# Fitting a minibinder to a Flavobacterium DUF1731 protein

An exposed strand edge, a largely hydrophobic helix face and a rim of loops make up the surface this minibinder covers on its target, a DUF1731 domain-containing protein from Flavobacterium. The 84-residue binder lays its first strand along that edge and its first helix against that face, while the loop between them reaches the rim.

Target sequence: TTTPKTLKTALRTSIVLGHQGGALVPLKKITLMGFGGKQGPGNQLISWIHEQDFARAVAHIIQQKIIGPVNIVSPKPISNQDFMSKLRAHLNRPFGIAVSNRLLHFAAFLIQTEPELVLKSRNVVPKKLIKNGFQFEFDTLDLALKSLTSTKSCFK

Starting binder: DDDDDDKKLKILMLSIEPDQEFKNEKTARQYAKQQASILEKYFKEQGIPVEVVIVFEVDDDDDDDDGGKKYRSYMWVKVHEPDN

Predicted structure:
């Protein structure tokens, strides 16, 4: 018999947007404080995926027995400037002050996170997921942010 | 004890590598825990038993620009595929 006991698949992620943890939490905080403009240069690209699609993609890989490297990201990266603009809109903040690289490093030190999560540019596309029929529920950032900001009880 | 279906067992080795290394072990652990928690919650809701193992590696003692070790984390996901 030749049935393998272990299926090995390398998953590559960038930013998983979720209700708890990850990069979205500090970005929501600074946006609510009025600092929701572009972070650093603003033109760096963000490859992201909604937490639900992250889990659904993993389940899809298991069900379809996909082998080899798979990018677990949503199809359309977005610039930091546009990301922050959409985040402000979903948080009902009419403007946001831009945050320089220097200030971003200082703020990241104070809140014990790493600024590279925001500053590094990533332009990754989900070729293998799409090829294998995966259907994103949150394929636009607006859909993702609506889901992730719809509960206004951010002080619980 | 209970599974004559190990030939249907899938062990999926997930190497989840963000596009950066972390300088802080706590940050690396927090991001890995986020992803593990998401997977555990989702598969529990689907009735699919999974076991998520987080593995950390410290990336070497190269020259330190910033006096620091670099951290990577992996997740291994062990999944029992439901039959029928």
């Amino acid at each position: 018999t030749t049935t393998p006991k272990t299926l090995k698949t390398a998953l590559r992620t960038s930013i998983v947007l979720g209700h708890q943890g990850g990069a979205l939490v500090p970005l929501k905080k600074i946006t609510l404080m009025g600092f929701g403009g572009k972070q650093g240069p603003g033109n760096q690209l963000i490859s992201w995926i909604h937490e639900q699609d992250f889990a659904r993609a993993v389940a899809h890989i298991i069900q379809q027995k996909i082998i080899g490297p798979v990018n677990i990201v949503s199809p359309k990266p977005i610039s930091n400037q546009d990301f922050m603009s959409k985040l402000r809109a979903h948080l009902n903040r009419p403007f946001g002050i831009a945050v320089s690289n220097r200030l971003l490093h200082f703020a990241a030190f104070l809140i014990q996170t790493e600024p590279e999560l925001v500053l590094k540019s990533r332009n990754v596309v989900p070729k293998k997921l799409i090829k294998n029929g995966f259907q994103f529920e949150f394929d636009t950032l607006d859909l993702a942010l609506k889901s992730l900001t719809s509960t206004k009880s951010c002080f619980k | 004890d209970d599974d004559d279906d190990d030939k249907k067992l899938k062990i999926l080795m997930l190497s989840i590598e963000p596009d950066q290394e972390f300088k802080n072990e706590k940050t690396a652990r927090q991001y890995a825990k986020q992803q593990a928690s998401i997977l555990e919650k989702y598969f529990k809701e689907q009735g699919i038993p999974v076991e998520v193992v987080i593995v950390f590696e410290v990336d070497d003692d190269d020259d330190d620009d910033d006096g620091g070790k670099k951290y990577r984390s992996y997740m291994w996901v062990k999944v029992h595929e439901p039959d029928n």

Every structure and every change in binding described here is a computational prediction, with no measurement to confirm it. Each round makes substitutions in the current lead, the best binder so far, and they are kept only if the modelled interface improves.

## Round 1: What do I11M and E17S do?

Result: The modelled interface stays about the same. Both positions lie in the binder's first strand and initially only graze the target. M11 remains peripheral, while S17 forms backbone hydrogen bonds with target L11 and T13. The extra strand pairing brings no clear benefit.

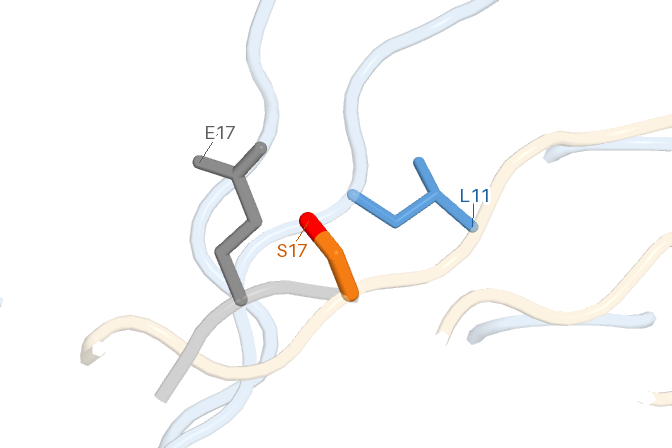
E17S near target L11, with the old side chain in gray, the new one in orange and the target residue in blue. These views use one predicted model apiece and draw its polar contacts as dashes; a bond that most other predictions lack is treated as absent in the text.

## Round 2: How do K10A and Q34F fare?

Result: There is no clear change. Binder loop position 10 makes no lasting contact either way. In the helix, F34 trades glutamine's hydrogen bond to the target V16 backbone for packing against target V16, G18, G21 and G22, apparently an even exchange.

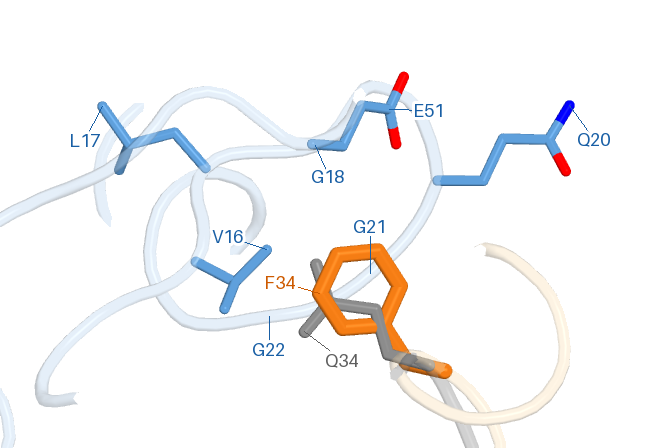
Q34F among target V16, G18, G21 and G22.

## Round 3: What follows from S15A and E17K?

Result: The modelled interface holds level. Binder A15 pairs with target T9 as well as L11, and binder K17 pairs with target L11 and T13. These hydrogen bonds join backbones, which may explain why quite different side chains are tolerated.

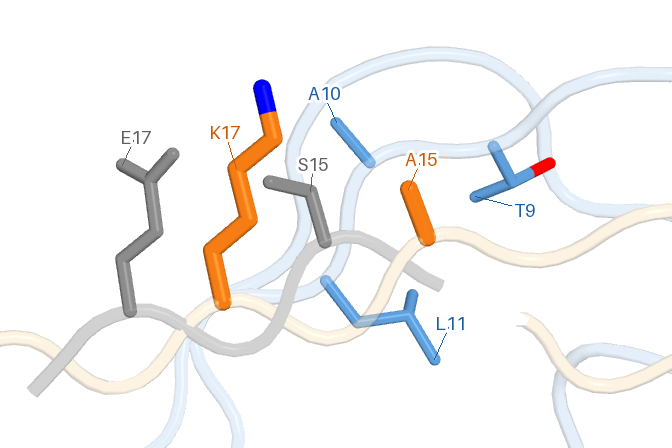
S15A and E17K alongside target T9, A10 and L11.

## Round 4: What happens with M13Q and L14D?

Result: The modelled interface deteriorates. Binder position 13 loses its backbone bond to target L7, position 14 stops packing against target L11, and the binder shifts on the target. Aspartate is a plausible culprit, since burying a charge among hydrophobic groups is costly, but neither substitution is tested alone.

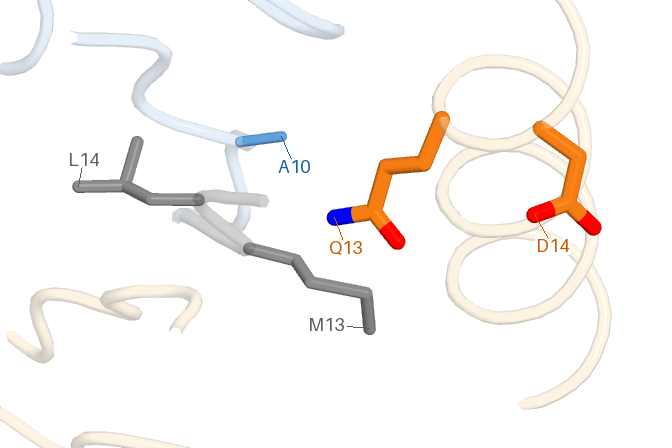
M13Q and L14D near target A10, with the old binder laid onto the new pose.

## Round 5: Where do I11F and E17A leave the design?

Result: It ends up about where it began. Binder F11 finds no stable partner despite its large ring. A17 makes the same backbone bonds to target L11 and T13 as serine and lysine do, suggesting that this side chain matters little.

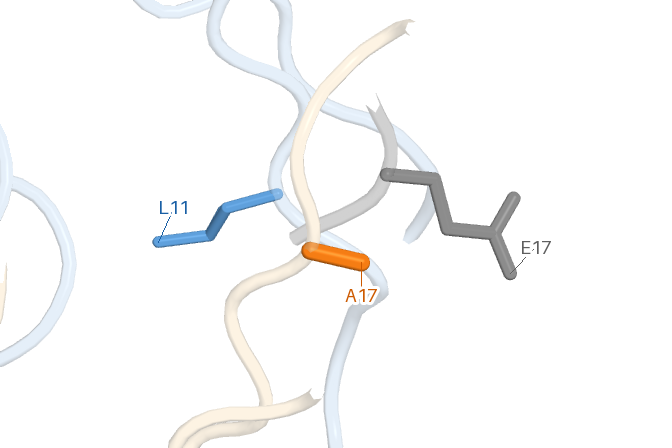
E17A beside target L11.

## Round 6: What is the effect of D19E and Y42R?

Result: With this pair, the modelled interface deteriorates. In the binder loop, E19 keeps its negative charge but loses the salt bridge to target R122 and the hydrogen bond to target K120. In the helix, R42 gives up tyrosine's contact with target Q52 and brings a positive charge close to target R56. Lost contacts and repulsion could both contribute.

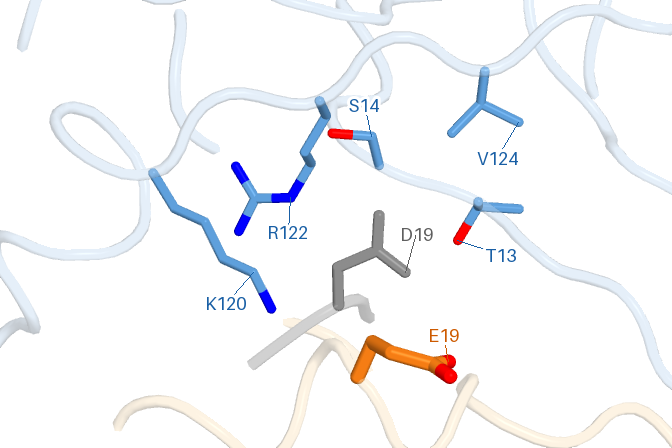
D19E near target S14, K120 and R122.

## Round 7: How do Q20Y and I38L compare with the current lead?

Result: The two designs are roughly tied. Binder Y20 still rests against target L117 but drops the hydrogen bond to target R122. In the helix, L38 covers target E51 and F54 just as isoleucine does, fitting for a side chain of the same size.

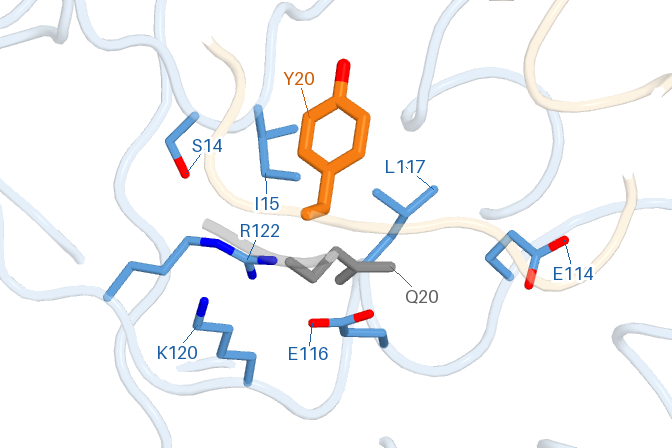
Q20Y near target S14, L117 and R122.

## Round 8: What comes of I11M and L14M?

Result: The modelled interface neither improves nor deteriorates. Binder M11 reaches target P4. The flexible M14 keeps its contact with target L11 and adds target T9, V58, I61 and I62. Position 14 accepts another hydrophobic residue, though the contacts do not explain why broader packing earns nothing.

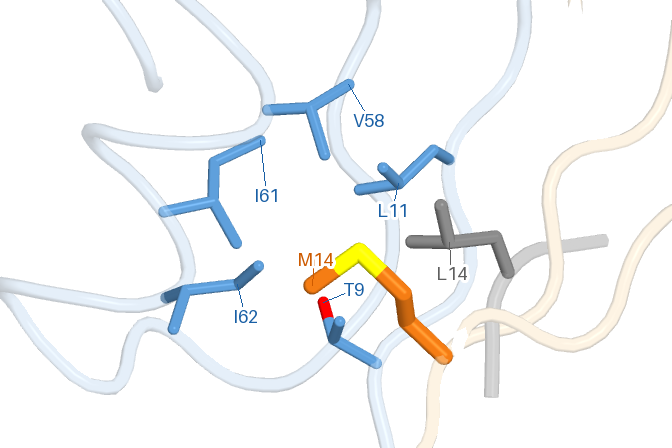
L14M among target T9, L11, V58, I61 and I62.

## Round 9: What about L12I and M75T?

Result: Little changes overall. Binder position 12 moves its packing from target I62 to K65, whose long side chain also offers nonpolar surface. In the binder's third strand, T75 loses only a glancing contact with target F54.

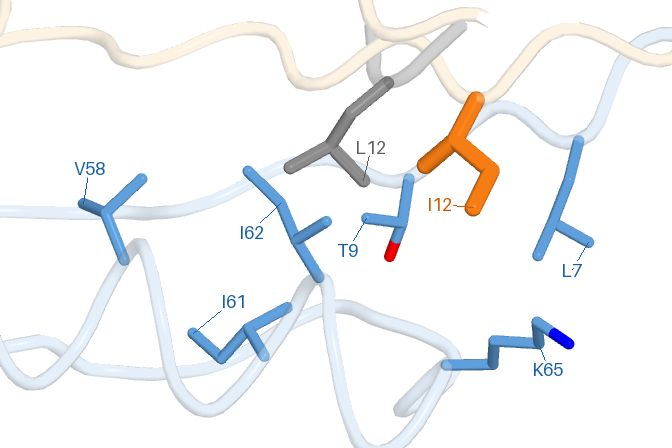
L12I near target L7, I62 and K65.

## Round 10: How does the design respond to D19M and Q35I?

Result: The modelled interface is on a par with the current lead's. Binder M19 loses the salt bridge but lies against target R12, T13, R122 and V124 and pairs with the target T13 backbone, which may compensate. Binder I35 preserves the helix's contacts with target V16 and F54.

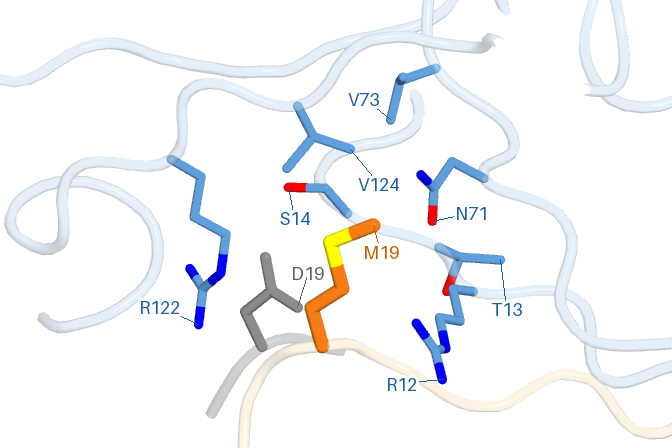
D19M among target R12, T13, R122 and V124.

## Round 11: What do I11E and Q20Y do together?

Result: The modelled interface improves, and this design becomes the current lead. Binder E11 turns a marginal contact into backbone pairing with target L7. Binder Y20 gives up the hydrogen bond to target R122 but spreads its ring over target S14 as well as L117. Q20Y brings no gain alongside I38L in round 7, so I11E or the combination may be responsible; neither is isolated.

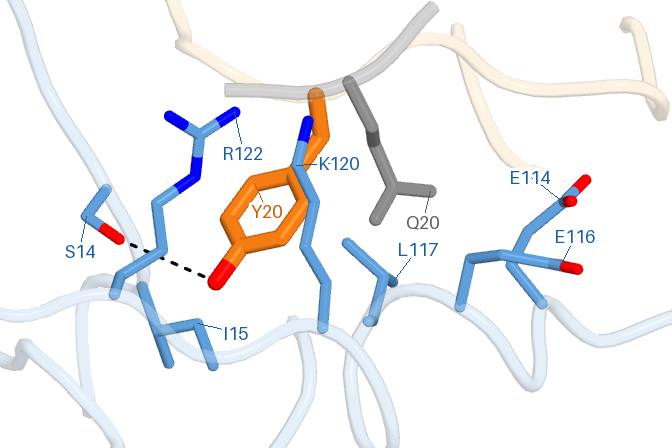
Q20Y with target S14, E114, L117 and R122.

## Round 12: What happens with L14S and N24L?

Result: The modelled interface deteriorates. Small, polar S14 loses leucine's packing against target L11 and I62, and binder M13 loses its backbone bond to target T9. In the loop, L24 keeps its backbone hydrogen bond to target E114 and adds packing there. Together with round 4, this points to position 14 as the likelier cause.

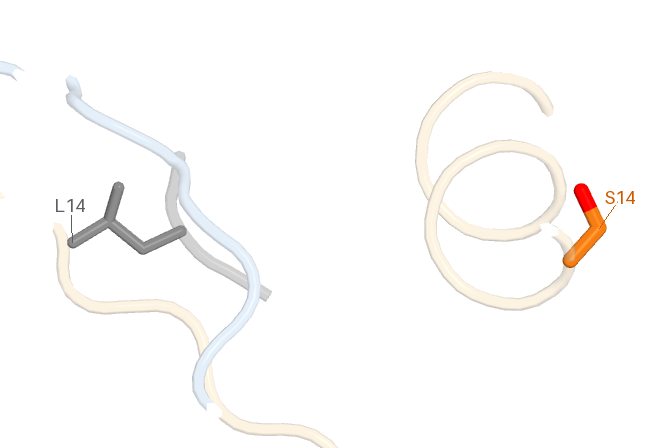
L14S with the old binder laid onto the new pose and no target residue close enough to draw.

## Round 13: How do L12M and S15K fare?

Result: This pair improves the modelled interface and joins I11E and Q20Y in the current lead. Binder M12 retains target L7 and I62 and also reaches target I61 and K65, perhaps because an unbranched chain fits more readily between strand and helix. Binder K15 keeps the backbone bonds to target T9 and L11, and binder E11 and M13 gain contacts with target T6 and K8, respectively. The credit belongs to the pair.

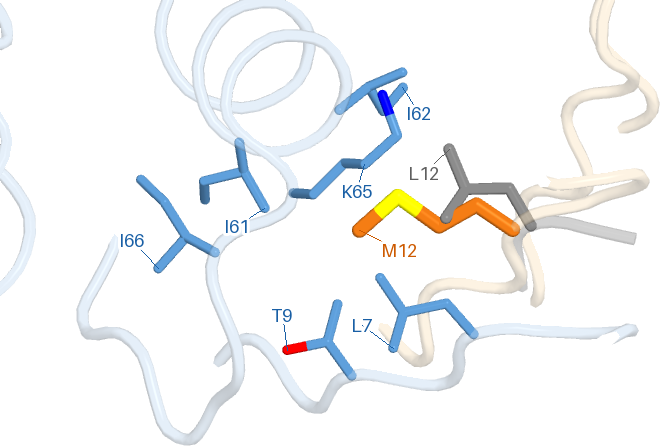
L12M among target L7, I61, I62 and K65.

## Round 14: What follows from M12R and Y20D?

Result: Relative to the current lead, the modelled interface deteriorates. Binder R12 hydrogen-bonds to the target I62 backbone but no longer packs against target I61 or I62, and neighbouring binder E11 loses its bonds to target K5 and T6. Binder D20 exchanges contact with target S14 for salt bridges to target K120 and R122. The new charge pairs seem unable to offset those losses.

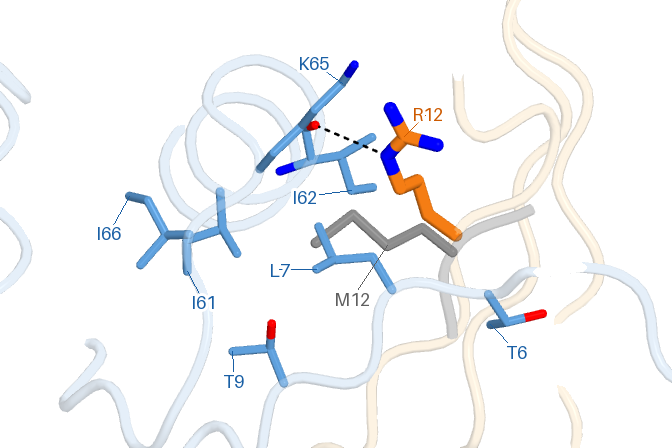
M12R near target L7, I61, I62 and K65.

## Round 15: What is the effect of E11I and E17Q?

Result: The modelled interface is about as good as before, so the current lead stays. Binder I11 loses the bonds to target K5 and T6 but still pairs with target L7, while Q17 keeps glutamate's backbone bonds to target L11 and T13. Glutamate at position 11 therefore appears dispensable in this background.

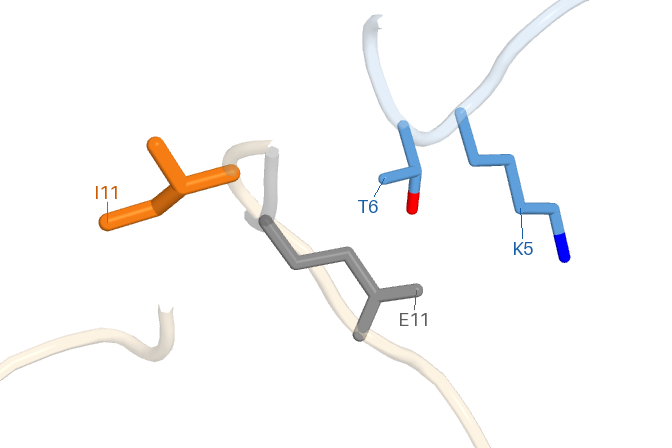
E11I beside target K5 and T6.

## Round 16: What comes of Y31L and F43H?

Result: The modelled interface deteriorates with these two helix substitutions. Binder L31 still touches target G22 and L117, but it lacks tyrosine's reach and hydroxyl and loses both packing and a hydrogen bond at target A23. The smaller, more polar H43 keeps target V58 and A59 but lets go of I62. Either loss could matter.

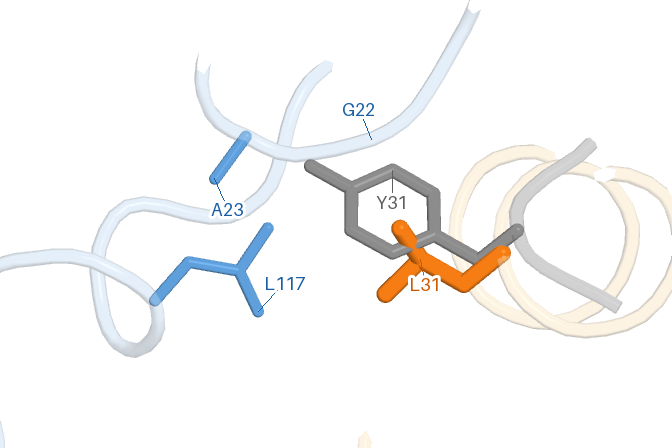
Y31L near target G22, A23 and L117.

## What this target wants from a binder

The best design comes from round 13 and carries I11E, L12M, S15K and Q20Y. Its modelled interface is far better than the starting one and is predicted with confidence.

Final binder: DDDDDDKKLKEMMLKIEPDYEFKNEKTARQYAKQQASILEKYFKEQGIPVEVVIVFEVDDDDDDDDGGKKYRSYMWVKVHEPDN

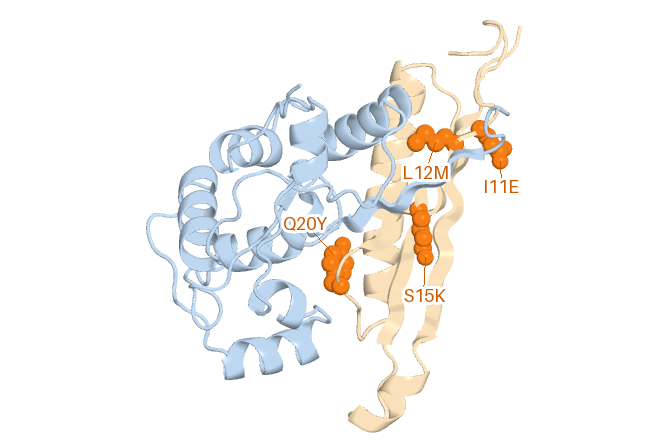
The final complex, with the target in pale blue, the binder in pale orange and the side chains of I11E, L12M, S15K and Q20Y as orange spheres.

Because substitutions come in pairs, preferences at single positions are inferences. The predictions favor a binder strand, positions 11 to 17, whose backbone pairs with the target from K5 to T13. Binder positions 11, 15 and 17 tolerate varied side chains, whereas 12 and 14 do best when hydrophobic: methionine at 12 against target L7, I61 and I62, and leucine or methionine at 14 against target L11.

In the binder loop, the favored design places D19 by target R122, where methionine is also tolerated, and Y20 over target S14 and L117. Along the binder helix, it keeps aromatic Y31, Y42 and F43, with aliphatic residues at 38 and 39 covering target F54.

The predictions argue against polar or charged residues at binder position 14, arginine at 12, a positive charge facing target R56, and shrinking 31 and 43 together. They favor preserving hydrophobic packing and strand pairing, even where giving these up comes with new salt bridges.